Fitting a minibinder to an Arthrobacter metalloprotease

The surface this binder covers on a metalloprotease from Arthrobacter combines a glycine-rich loop bearing a phenylalanine, neighbouring strands, and a loop with a tryptophan and an aspartate. Every structure and binding effect described here is computed, and none is measured.

Target sequence, possibly a single domain: MKLIIFRGGGFAGMVARTELDAKSLPRDDAKTFASEIARANLRDEPPPVPEKSWPDAQHYELCLEESGPTLNVRYSEESLPEDVRLLMAWVDGRPERVESIGP

Starting binder, 94 residues: GPLSLEEIAERVIELAEEFKRLFREFLRRNVKRIFEEAREAGLGGEARARFIRRKLDFLMDMAAFDIRITVLYIEQFVDRSLERRFGIRFRRRR

A model of the two together, with the target as the first chain:
Amino acid sequence: MKLIIFRGGGFAGMVARTELDAKSLPRDDAKTFASEIARANLRDEPPPVPEKSWPDAQHYELCLEESGPTLNVRYSEESLPEDVRLLMAWVDGRPERVESIGP
Amino acid sequence: GPLSLEEIAERVIELAEEFKRLFREFLRRNVKRIFEEAREAGLGGEARARFIRRKLDFLMDMAAFDIRITVLYIEQFVDRSLERRFGIRFRRRR
């Protein structure tokens, strides 16, 4: 189980890529990771973006790799579900994550 | 070839100045838009104030991400530049 998060579209013109592999985690933290992923409901259709969206609103793409087909889902900051936000925040707190940032 | 220490510092200042310009432009257009939206919705009094405050909170959340990743990019630039110049490897952050 591996999660890749792309964050971009903001005013600074930067794209952040964060990757977390469950194999890098202690057993209890890997269980928490799976729990956070399940709570985020990434297979649900993303909420619609408002017609008059903010031009500088951030966009996210989450790529979930597990035993089945890779899941790709896109969100806008304006309609980002709370549980997806919590999943990303949990990943951001992990020292085991791999990050790269660039224009 | 590797940048001199002076060139590293100059590039960091350039990145900071560019970010400051982009952030100012971001605020200028989005704060103006928020006030216009409140007027167009016909809100007055407390309802207008609460609408504006909620929108400003959202605006600051958007800005916080760009601020954080800009700082991280600058830190990575400095680390890579120093590693190249001195032939060293810094340990992974966190």

Initially, the binder's first helix sets Phe19, Leu22, Phe23 and Phe26 against target Phe11, while its second helix spans that loop and the strands. Each variant is built on the best design so far, the incumbent, and compared with it.

R48M is predicted to be neutral. Neither arginine nor methionine at this second-helix position keeps in contact with the target, and the starting design remains the incumbent.

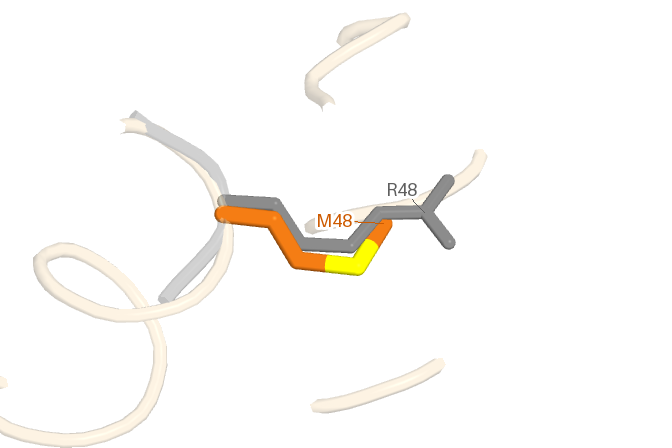
R48M, with the old binder overlaid on the new pose, the old side chain gray and the new orange; target residues, blue in close-ups, are too distant to draw. These views use one predicted model apiece and draw its polar contacts as dashes; a bond that most other predictions lack is treated as absent in the text.

With D66E, computed binding goes up. In the second helix, Asp66 lies against target Gly10, Phe11 and Ala12, hydrogen bonding to the Ala12 backbone. Glutamate keeps the first two contacts and bonds to target Gln58 instead, plausibly thanks to its extra carbon. Elsewhere, binder Arg33 gains a salt bridge to target Glu77, while binder Asn30 loses its bond to target Asp56. D66E is kept.

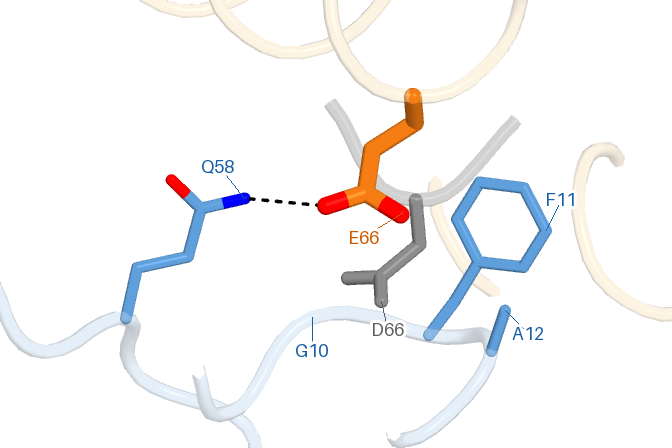
D66E beside target Gly10, Phe11, Ala12 and Gln58.

Combining F26W, F65W, E66D and L72I lowers predicted affinity. The replaced residues touch the target's Phe11 loop and its strands at Arg7, Ala16, Glu99 and Ser100. The variant cannot be placed reliably, so contacts cannot identify the cause, and it is dropped.

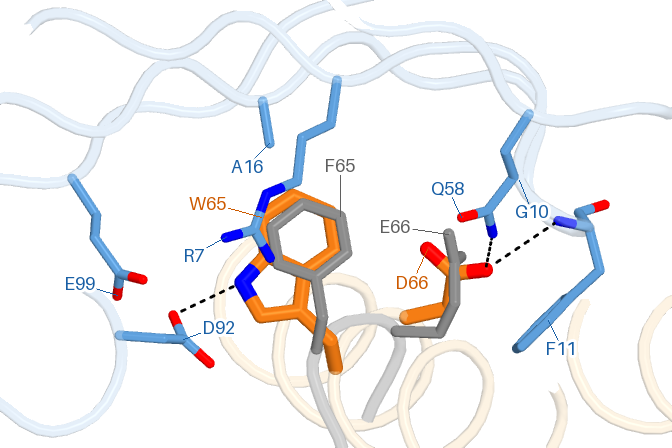
E66D and F65W with target Arg7, Phe11, Ala16 and Gln58.

F58D is predicted to be deleterious. From the second helix, Phe58 rests on target Glu77, Leu80 and Arg85; aspartate retains only Arg85, and two salt bridges elsewhere disappear. A small charged group probably covers this patch poorly. Phenylalanine stays.

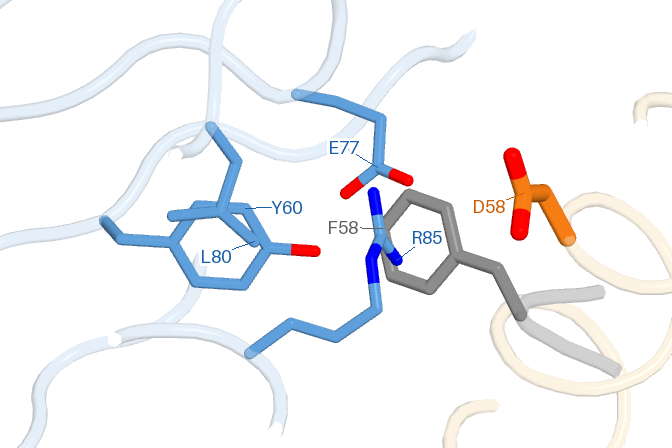
F58D among target Tyr60, Glu77, Leu80 and Arg85.

N30K raises predicted affinity. Asn30, in the first helix, only grazes target Asp56 and Glu77. Lysine hydrogen bonds to the Asp56 backbone and takes over the Glu77 salt bridge from binder Arg33. A long, positive side chain seems suited to this acidic spot, and it joins the incumbent.

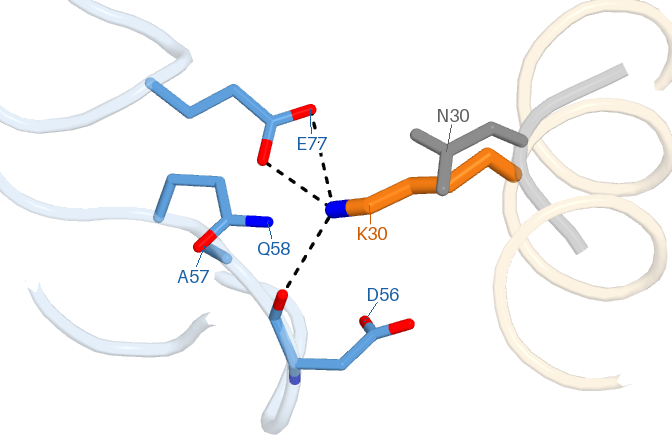
N30K near target Asp56, Gln58 and Glu77.

Together, F19H, L22I, F58Y and R94E send computed binding sharply down. Binder position 19 trades target Ala12 and Met14 for Phe11, which Ile22 still touches. Tyr58 hydrogen bonds to the target backbone at Leu80 and Glu82, and the binder's tail loses its faint contacts. Weaker packing around the Phe11 loop may outweigh the new bonds, though no substitution is isolated. None is kept.

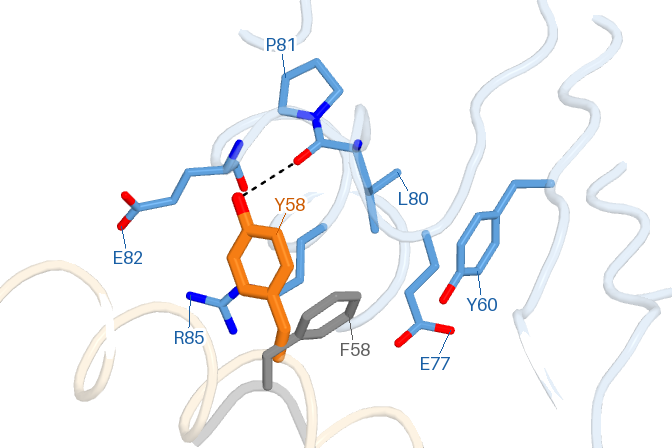
F58Y with target Leu80, Glu82 and Arg85.

The trio F26W, M62Q and F90L is predicted to be beneficial. Binder Trp26 still leans on target Phe11, and loop position 90 stays clear of the target. In the second helix, Met62 packs against target Gln58 and Glu77, whereas glutamine hydrogen bonds to target Tyr60 and Glu77. An amide may match these polar neighbours better, but the credit belongs to the set, and all three carry forward.

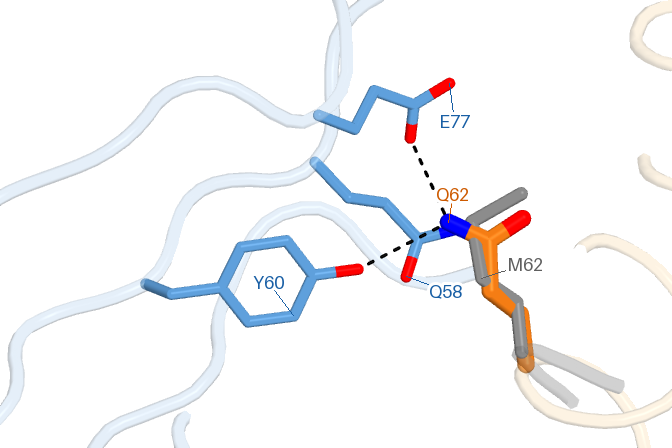
M62Q beside target Gln58, Tyr60 and Glu77.

With F19R, L22I, E66I and R94I, predicted affinity is far lower. Binder Arg19 merely brushes target Phe11, Ala12 and Met14, where phenylalanine sits snugly. Position 22 loses target Phe11, position 66 loses target Gly10, and position 94 remains unengaged. The likely cost is thinner coverage of the loop, and the incumbent stands.

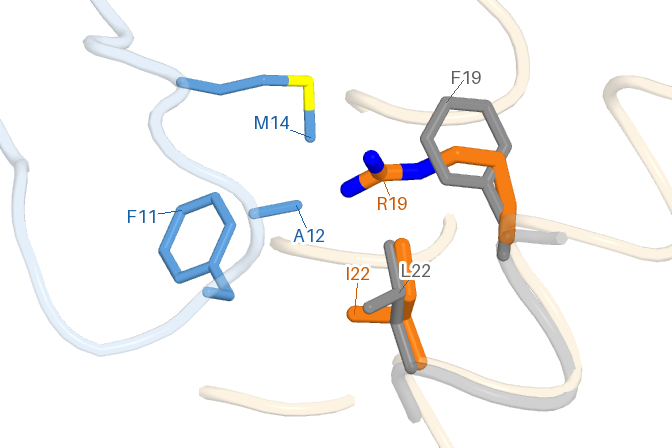
F19R and L22I with target Phe11, Ala12 and Met14.

F23N, W26H, F65Q and R68K are jointly predicted to be strongly deleterious. In the incumbent, the three aromatic residues cover target Phe11, Arg7 and Ala16, while Arg68 forms salt bridges with target Asp92 and Glu99. Losing hydrophobic surface could explain the result, but there is no dependable model of the new complex. The set is discarded.

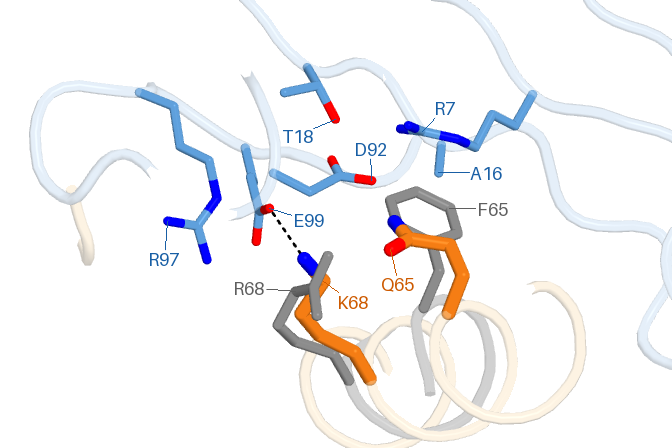
R68K and F65Q near target Arg7, Ala16, Asp92 and Glu99.

E75D, Q76N, V78A and R80D, all in the second helix, together increase computed binding. Only binder position 76 touches the target, and shortening it weakens its contact with target Ile101. The contacts do not explain the gain, but all four substitutions enter the incumbent.

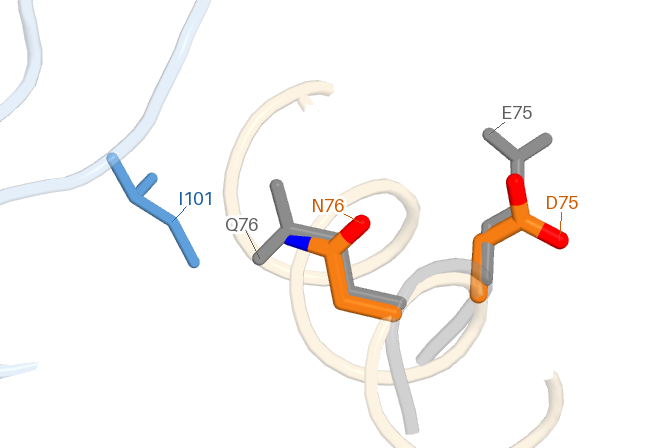
Q76N and E75D with target Ile101.

For W26K, predicted affinity is lower. Lysine hydrogen bonds to the backbone of target Gly9 and Gly10, but both it and binder Leu22 no longer pack against target Phe11. The polar bonds apparently fail to repay the lost ring contact, so tryptophan stays.

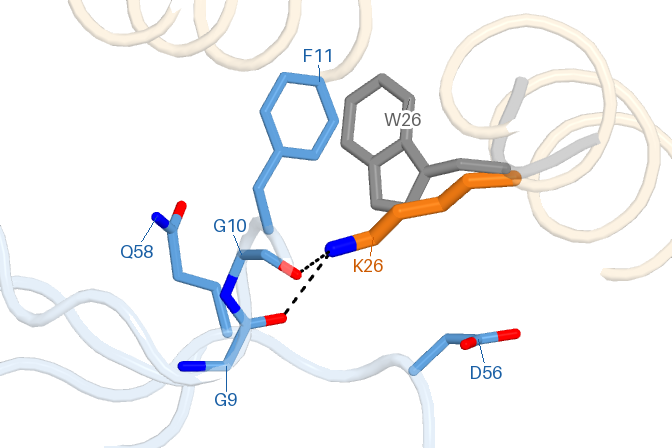
W26K beside target Gly9, Gly10 and Phe11.

F23W leaves computed binding about level. Either ring meets target Phe11. Binder Glu66 gains hydrogen bonds to the backbone of target Phe11 and Ala12, while binder Leu22 loses its Phe11 contact, perhaps an even trade. The incumbent keeps Phe23.

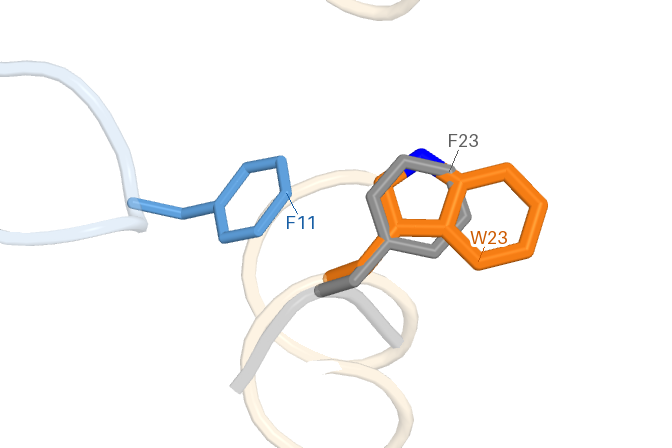
F23W next to target Phe11.

Under Q62F, R68Y and N76T, computed binding falls steeply. The set removes the binder amide bonded to target Tyr60 and Glu77 and the charge paired with target Asp92 and Glu99, and alters a marginal contact with target Ile101. Those polar pairings may matter, although no trustworthy arrangement emerges to show it. Nothing carries forward.

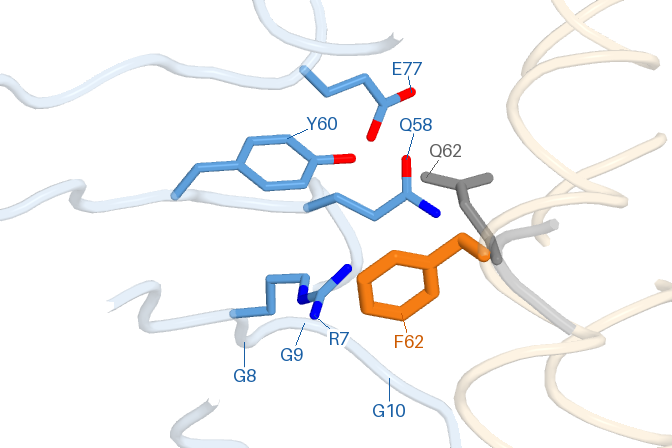
Q62F among target Arg7, Gln58, Tyr60 and Glu77.

F65H is predicted to be neutral. Binder Phe65 lies across target Arg7 and Ala16; histidine gives up Ala16 but both packs against and hydrogen bonds to Arg7. Binder Glu66 and Leu22 shift contacts as they do with F23W. A polar ring appears acceptable here, though Phe65 is retained.

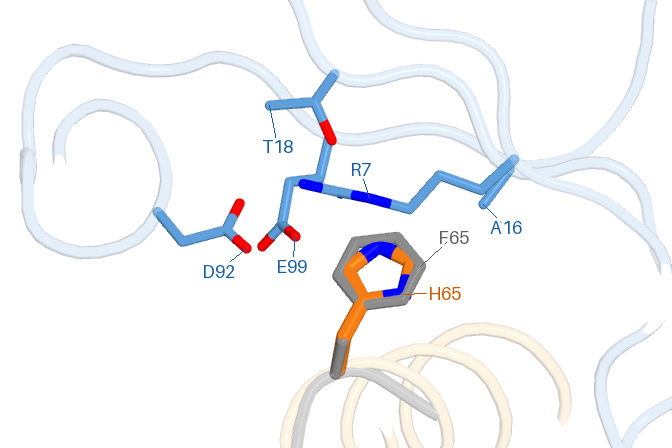
F65H with target Arg7 and Ala16.

L22M, W26R, D61S and F65L give much lower predicted affinity. Binder Met22 still meets target Phe11, but Arg26 leaves it for target Gly9 and Gln58. Position 61 loses a glancing contact with target Arg85, and Leu65 keeps only target Arg7. Binder Phe19 and Phe23 also shed loop contacts, suggesting a disrupted aromatic cluster. The incumbent holds.

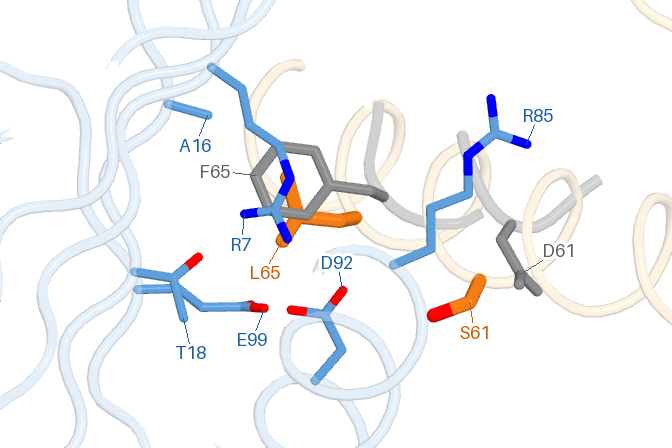
F65L and D61S near target Arg7, Ala16 and Arg85.

After F58I, predicted affinity is essentially unchanged. Isoleucine keeps target Arg85 and loses Leu80, while binder Arg54 gains a salt bridge to target Glu82. Aspartate here also touches only Arg85 yet fares worse, so hydrophobic character or the new bridge may make the difference. Phe58 remains.

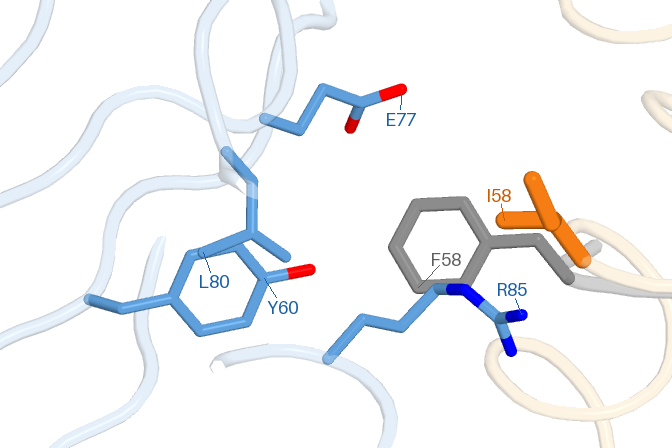
F58I beside target Leu80 and Arg85.

The combination of R33K, F58P, F65M and E66G is predicted to be highly deleterious. The original residues contact target Trp54, Leu80, Arg85, Arg7, Ala16 and the Phe11 loop. Proline and glycine may destabilize the second helix, but the variant's placement is too uncertain to interpret, and it is set aside.

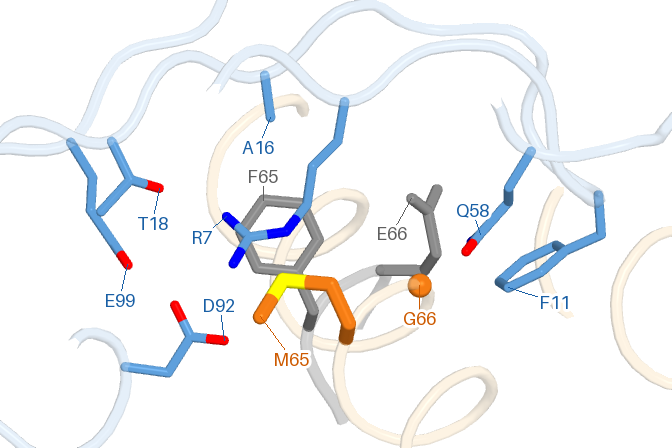
F65M and E66G with target Arg7, Phe11, Ala16 and Gln58.

The best design overall carries F26W, N30K, M62Q, D66E, E75D, Q76N, V78A, R80D and F90L. Its interface is modelled with confidence, and its predicted affinity is far higher than the starting design's.

Final sequence: GPLSLEEIAERVIELAEEFKRLFREWLRRKVKRIFEEAREAGLGGEARARFIRRKLDFLMDQAAFEIRITVLYIDNFADDSLERRFGIRLRRRR

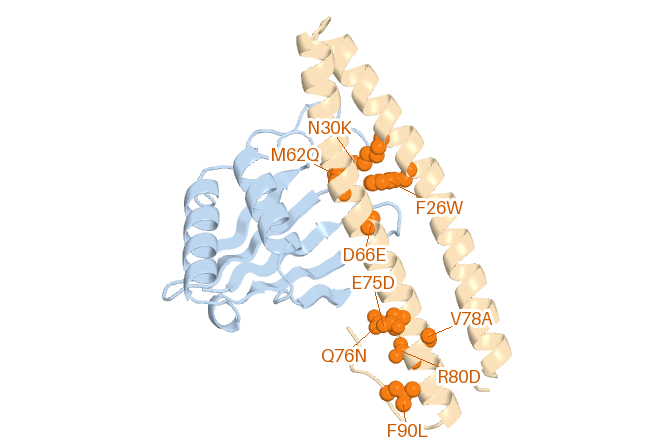
The final complex, with the target pale blue, the binder pale orange and side chains that differ from the start as orange spheres.

The predictions favor a hydrophobic cradle for target Phe11, with aromatic residues at binder positions 19, 23 and 26 and leucine at 22. Binder Ile69 and Tyr73 cover target Met14 and Ile101, though neither is varied. Around this core, the preferred polar residues are glutamate at binder position 66 beside the loop and lysine at 30 for target Asp56 and Glu77. Binder Gln62, facing target Tyr60 and Glu77, and binder Arg68, facing target Asp92 and Glu99, also look useful, on the evidence of grouped substitutions only.

There is predicted latitude for tryptophan at binder position 23, isoleucine at 58 and histidine at 65. The predictions argue against aspartate at 58, against exchanging the rings around target Phe11 for charged or polar side chains even when hydrogen bonds result, and, more tentatively, against proline or glycine within the second helix.